# Nanobody mutations against a Microbacterium DUF3263 protein

An arginine projects from a helix of the target, flanked by a valine and a second arginine on the following turns. This patch of positive charge and hydrocarbon belongs to the DUF3263 domain-containing protein of Microbacterium sp. CSI-V, and the binder is a nanobody (VHH). All structures and outcomes here are predictions, with no measured affinity behind them.

Target sequence: MAAIEVMSLLDFEEEWPRWSGRKDEAIRSRFGVSPARYFQVLHRAIEAPEAEAARPMLVRRLRRLRDAGDAEQRRRLA

Starting nanobody: QVQLVESGGGLVQVGGSLRLSCVVSGSISDDYDMGWYRQAPGKRREMVADIFGEDFIIYAGSVKGRFTISRDNAKKTSYLQMNNVKPEDTGVYYCRLDDDDPYWGQGTQVTVSS

Predicted starting complex, target first:
């Protein structure tokens, strides 16, 4: 079972700030996981203390996007 | 319904070791993730370690190489092995489970003393 570095995920998000098919391909190539799984991991990794310390604006934006997506999912399941 | 019961917290000397356990009771799906978070007074809750199914693990940089997360799927239990503990590891440690929804334990206190 492999370990993934928190800062590697944040570096990747700065390289690929927007969704695209090419980002999805890069996710599979670099991390060996599906894009859906990658985002599950990213949403946990942004809660590591070094993440906000190093990239506070990126982390706050990613938290907002996660929280907005969670609210949308709850509305669809309700 | 679903409950998370943490155990293993307590007092540990700097440089020492402690093992936390989190047992899940209740009905959950076969596909779940588990993790450990901690909170010191005056600070926000932070990720310590997460284990994603049987795929991979992530650690906070401050604990990498010292802490190990593991799981026993038959017992629906997560473990956090804490080695070479430091004063900054002091805090309340919370178990987290993600099924369809996130679940949290009530927390167990870890205090590192010199």
């Amino acid at each position: 079972m492999a370990a993934i570095e928190v800062m590697s995920l944040l570096d990747f998000e700065e390289e690929w700030p927007r969704w695209s098919g090419r980002k999805d391909e890069a996710i599979r190539s670099r991390f060996g996981v599906s894009p859906a799984r990658y985002f599950q991991v990213l949403h946990r990794a942004i809660e590591a203390p070094e993440a906000e310390a190093a990239r506070p604006m990126l982390v706050r934006r990613l938290r907002r996007l996660r929280d907005a997506g969670d609210a949308e999912q709850r509305r669809r399941l309700a | 319904q679903v409950q998370l019961v943490e155990s293993g917290g307590g007092l540990v000397q700097v440089g020492g070791s402690l093992r936390l356990s989190c047992v899940v009771s209740g009905s959950i799906s076969d596909d779940y993730d588990m993790g450990w978070y901690r909170q010191a007074p005056g600070k926000r809750r932070e990720m310590v370690a997460d284990i994603f199914g049987e795929d991979f693990i992530i650690y906070a940089g401050s604990v990498k190489g010292r802490f190990t997360i593991s799981r026993d799927n038959a017992k629906k239990t997560s473990y956090l092995q804490m080695n070479n503990v430091k004063p900054e590891d002091t805090g309340v440690y919370y178990c987290r489970l993600d099924d369809d929804d996130p679940y949290w334990g009530q927390g167990t206190q870890v205090t590192v003393s010199s």

Numbering runs sequentially along each chain, without an antibody scheme. The helix residues above are target R37, V41 and R44. In the starting model, the nanobody's CDR2 lies across them and reaches the target's N-terminal segment, while CDR1, CDR3 and the framework add contacts around it. Every mutation is in the nanobody, and each mutant is built on and compared with the best design so far.

## E54D

The calculation strongly disfavors E54D. In CDR2, E54 only grazes target M1, yet shortening it by a methylene leaves the nanobody without a reliable pose. So faint a contact does not explain the result.

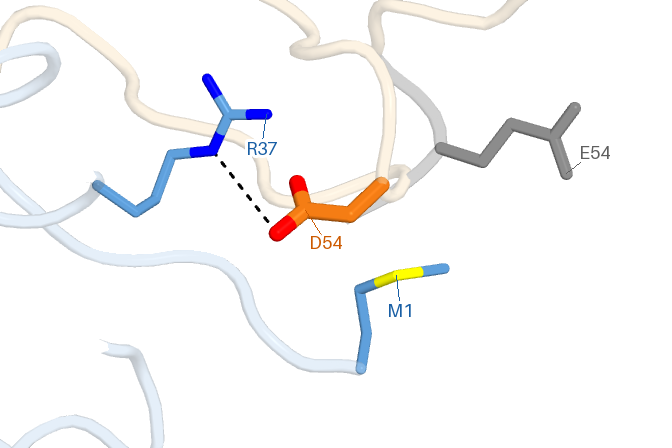
E54D near target M1 and R37, with the old side chain in gray, the new one in orange and target residues in blue. Dashes in these pictures mark polar contacts in a single prediction; some don't hold up in repeat predictions, and the text doesn't count them.

## E54D and D55G

Combining E54D with D55G is also heavily disfavored. Glycine removes the carboxylate that pairs D55 with target R37, and no dependable complex emerges. Since E54D does as much alone, this says little about D55G.

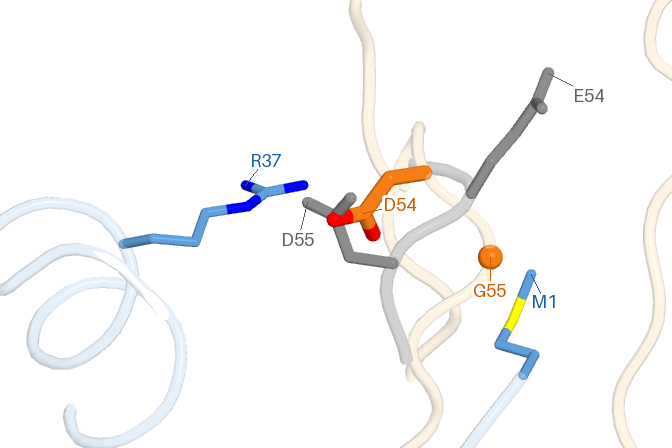
E54D and D55G near target M1 and R37, with the mutant laid onto the earlier design's pose.

## F52V and D98N

F52V with D98N is disfavored by a wide margin. F52, in CDR2, rests against target R37, V41 and R44, and its backbone hydrogen-bonds to R37. D98, in CDR3, forms a salt bridge with target R44. Valine offers less surface and asparagine has no charge, so either could account for the mutant's uncertain placement.

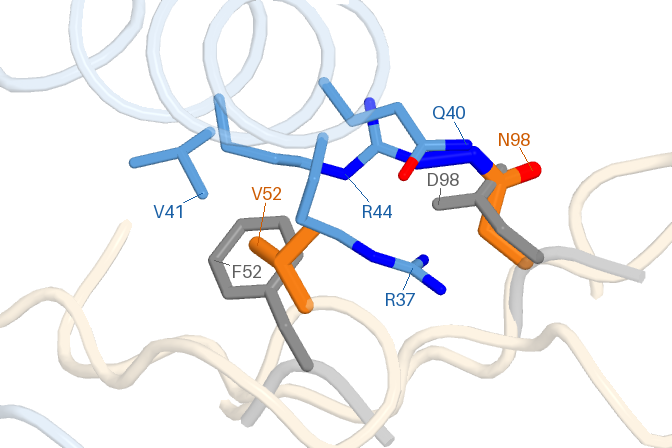
F52V and D98N beside target R37, Q40, V41 and R44.

## I57K

I57K is strongly disfavored, and its pose is unresolved. I57 touches target M1 and makes backbone hydrogen bonds with target A2 and I4. Lysine could in principle make the same bonds, but β-branched isoleucine suits an extended backbone and may help hold this stretch of CDR2 in shape.

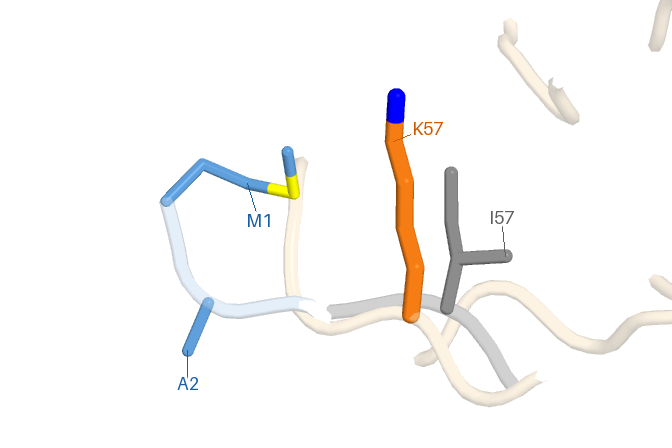
I57K beside target M1 and A2.

## F56I

The calculation favors F56I, which becomes the best design so far. Isoleucine reaches the same target residues as the ring did: I4, V33, R37 and V41. Nearby, binder D55 gains a backbone hydrogen bond with target A2, and binder F52 picks up target Q40 while losing its backbone bond to R37. A smaller hydrophobic side chain may let the loop settle more comfortably between the helix and the N-terminal segment.

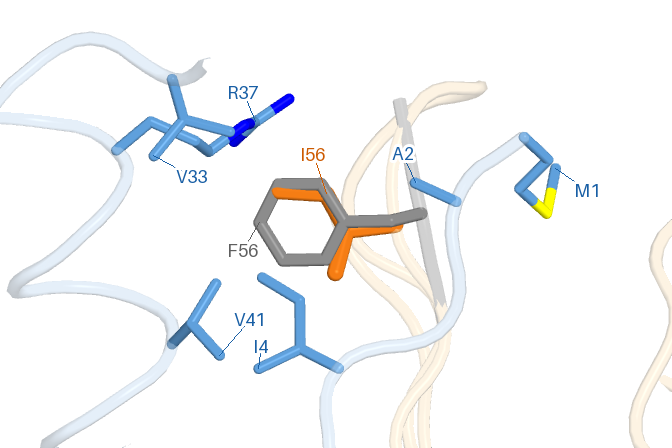
F56I among target M1, A2, I4, V33, R37 and V41.

## G53S and D55G

Added to F56I, G53S and D55G are favored, and both are carried forward. G53 only brushes target R37, whereas S53 hydrogen-bonds to it. G55 gives up the aspartate's salt bridge with R37 and its backbone bond to target A2, but binder E54 now lies against R37 and supplies a salt bridge instead.

There are other losses: binder I51 leaves target M1, I56 leaves target V41, and I57 drops its bond to target A2. The new arrangement around R37 apparently outweighs them, perhaps helped by glycine's flexibility, though neither mutation can be credited alone.

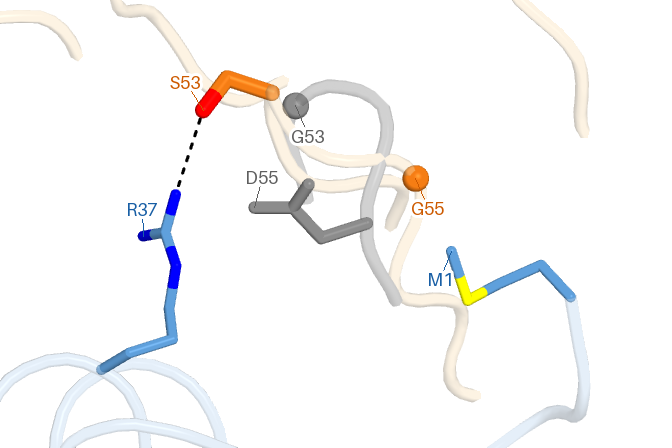
G53S and D55G near target M1 and R37.

## F52W

F52W is sharply disfavored by the calculation. Where phenylalanine covers target R37, V41 and R44, tryptophan yields no trustworthy pose. The larger ring may be hard to fit between the arginines, suggesting that aromatic character alone is not enough.

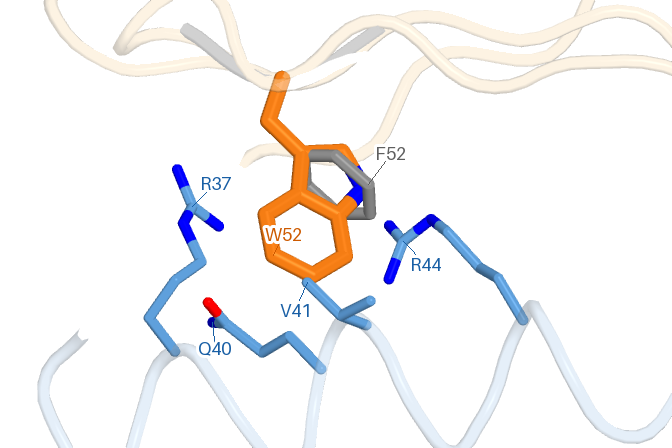
F52W beside target R37, Q40, V41 and R44, with the mutant laid onto the earlier design's pose.

## F52Y and E54D

The pair F52Y and E54D is strongly disfavored too. Tyrosine adds a hydroxyl to the ring lying on the target helix, while aspartate shortens the side chain that now pairs with target R37. The complex cannot be placed with confidence, and the earlier E54D result means tyrosine need not be the cause.

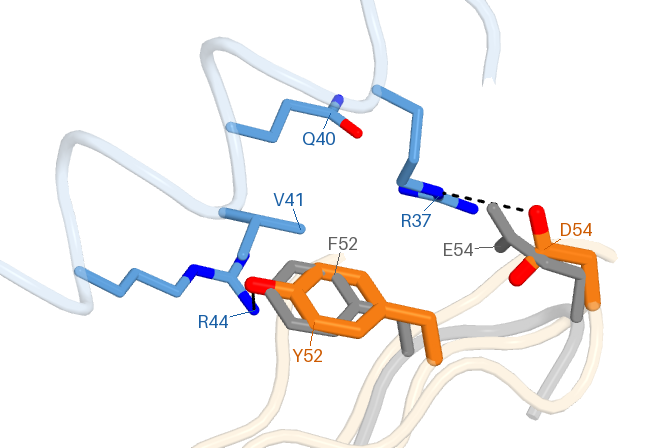
F52Y and E54D beside target R37, Q40, V41 and R44.

## D33I

With D33I, the design is heavily disfavored. This CDR1 aspartate forms a salt bridge with target R37. Isoleucine instead leans on target R44, which loses contact with binder F52. Binder D31 takes up a salt bridge with R37 and binder Y59 reaches target A3, but these evidently do not compensate. An acid seems better suited to this spot near the arginines.

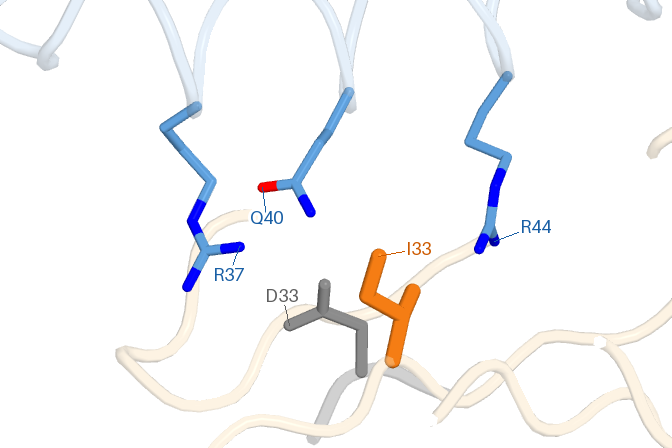
D33I near target R37, Q40 and R44.

## F52Y and I58L

The calculation disfavors F52Y with I58L by a large margin and finds no convincing pose. Beside F52's patch on the helix, I58 nestles against target I4, V41, R44 and A45. Leucine keeps the hydrophobicity but moves the branch point, which could spoil a close fit. Tyrosine again has a companion mutation, so the effects cannot be separated.

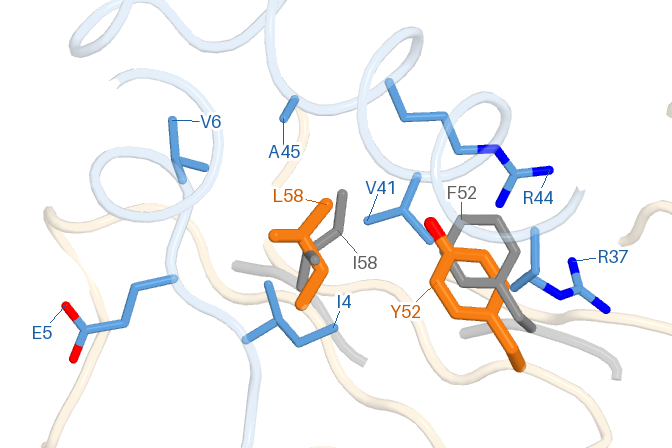
F52Y and I58L among target I4, E5, V6, R37, V41, R44 and A45.

## G55N

G55N is disfavored, plainly though not severely. Like glycine, asparagine only skims target M1, and binder D31 gains a salt bridge with target R37. These contacts do not explain the decline, although the loop may prefer glycine's backbone freedom.

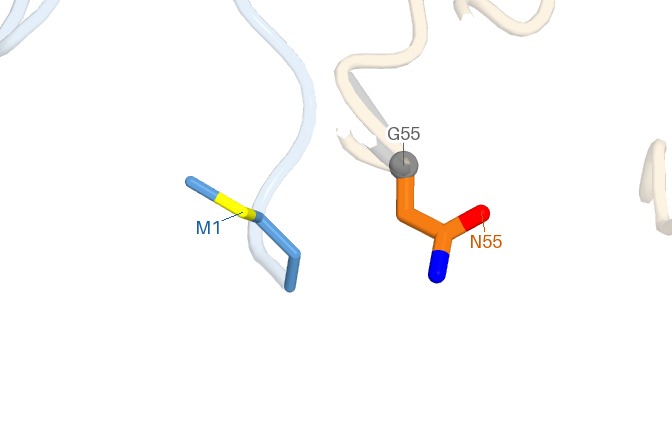
G55N near target M1.

## I58K

I58K is strongly disfavored. The nanobody adopts a different pose, with lysine against target P56 and away from isoleucine's partners, target I4, V41, R44 and A45. A positive charge is probably unwelcome in that largely nonpolar hollow next to an arginine.

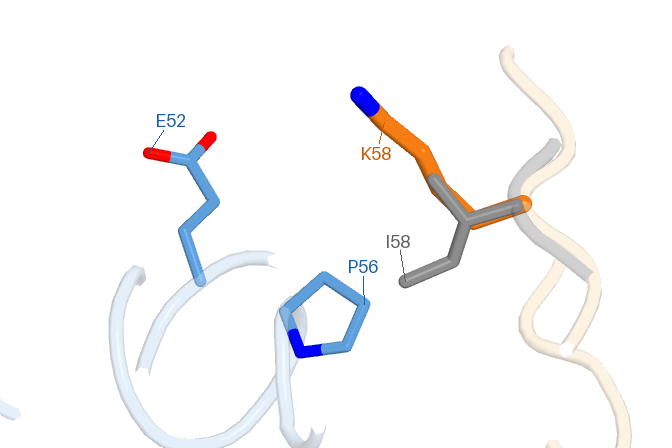
I58K near target E52 and P56, with the old binder laid onto the new pose.

## D50R

Reversing a charge with D50R is heavily disfavored. D50, in CDR2, forms a salt bridge with target R44. Arginine still touches that residue but puts positive against positive. Binder D98 also loses its salt bridge to it, and binder I58 loses target V41. A new hydrogen bond from binder Y37 to target E47 appears too little to offset the likely repulsion.

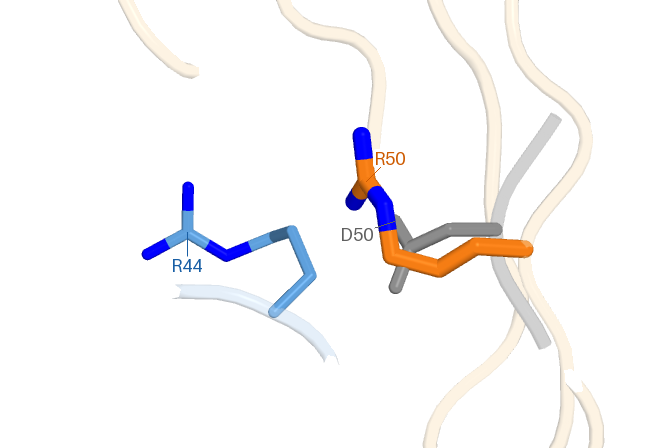
D50R beside target R44.

## I56W

The calculation strongly disfavors I56W. Isoleucine contacts target I4, V33 and R37, of which tryptophan keeps only V33. Binder I58 also loses target I4 and V41, and binder E54 fits less closely against R37. The bulky ring seems to prop the loop away, consistent with isoleucine being favored over phenylalanine here.

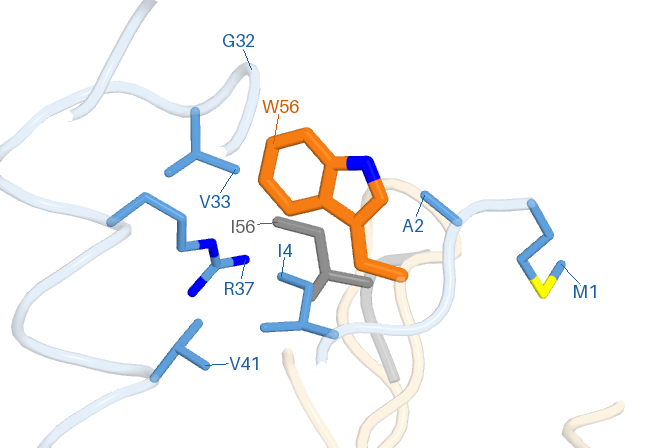
I56W among target M1, A2, I4, G32, V33, R37 and V41.

## D31E

D31E is neither favored nor disfavored to any clear degree, and it is not kept. D31 sits in CDR1 at the fringe of target R37, and glutamate makes no consistent target contact. Exchanging acids seems to matter little at this edge.

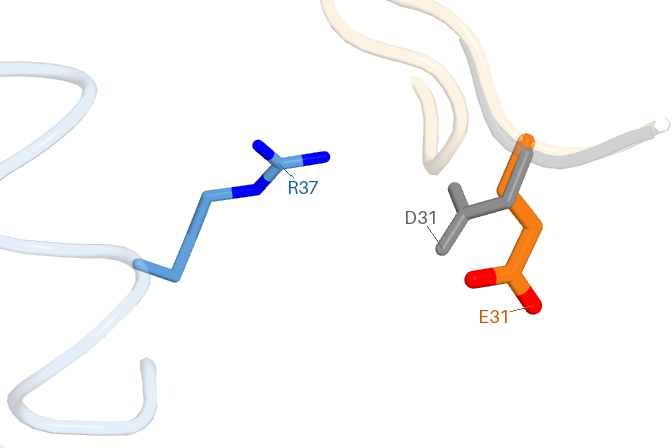
D31E near target R37.

## F52Q and E54D

Together, F52Q and E54D are disfavored by a wide margin. Glutamine hydrogen-bonds to target R37 and still touches V41, but lacks the ring's contact with target R44. D54 retains the salt bridge to R37. Binder I58 shifts from target I4 and R44 toward V6, while binder D33 and D98 make new contacts with target R44. The added polar bonds may be a poor trade for the lost hydrophobic fit, but E54D again prevents a clean attribution.

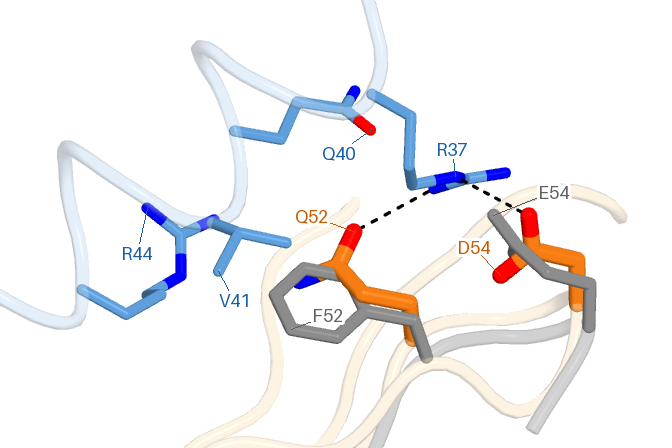
F52Q and E54D beside target R37, Q40, V41 and R44.

## S53V

S53V is strongly disfavored by the calculation. Serine hydrogen-bonds to target R37, while valine has no hydroxyl and makes only glancing contact. This supports a role for the serine's bond, though valine's branched bulk could also strain the loop.

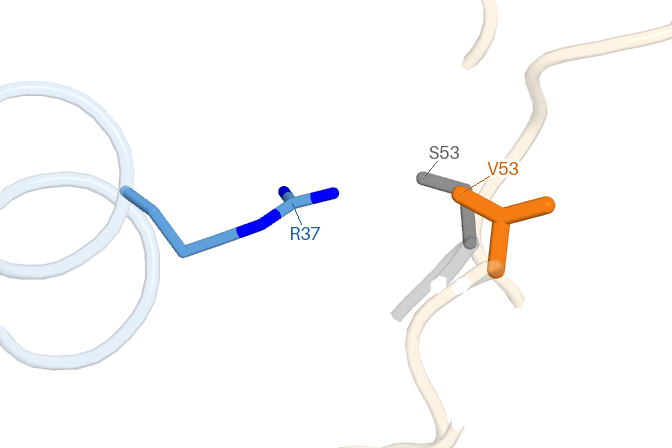
S53V beside target R37.

## The best design and what the target wants

The best design carries G53S, D55G and F56I, all in CDR2. The calculation strongly favors it over the starting nanobody, and its interface is predicted with confidence.

Final nanobody: QVQLVESGGGLVQVGGSLRLSCVVSGSISDDYDMGWYRQAPGKRREMVADIFSEGIIIYAGSVKGRFTISRDNAKKTSYLQMNNVKPEDTGVYYCRLDDDDPYWGQGTQVTVSS

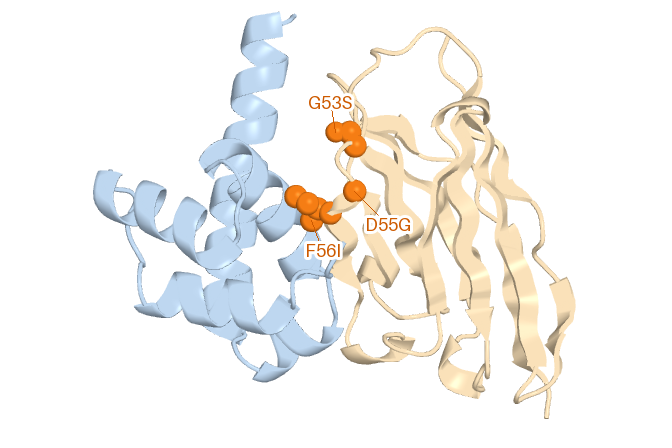
The final complex, with the target in pale blue, the binder in pale orange and side chains that differ from the start as orange spheres.

The predictions favor acidic and small polar side chains around the target's helix arginines. Binder D33, S53 and E54 engage target R37, while binder D50 and D98 pair with target R44. Position matters as well as charge: a salt bridge from D31 does not make up for losing D33, and every mutant containing E54D is disfavored, for reasons the contacts leave unclear.

Alongside these charges, the predictions favor hydrophobic side chains of the right size. Binder F52 spans target R37, V41 and R44, I56 meets target I4, V33 and R37, and I58 sits against target I4, V41, R44 and A45. Binder I57 holds the backbone of target I4, and glycine is preferred to asparagine at 55. Framework contacts from binder E46, M47, G61 and K64 to target E47 through E50 and to E5 complete the interface, but they are untested by mutation.

On these predictions, avoid tryptophan at binder positions 52 and 56, positive charge at 50, 57 and 58, and hydrophobic replacements for D33 or S53. The modelled site prefers a compact nonpolar fit, bordered by oxygen-bearing side chains that reach its arginines.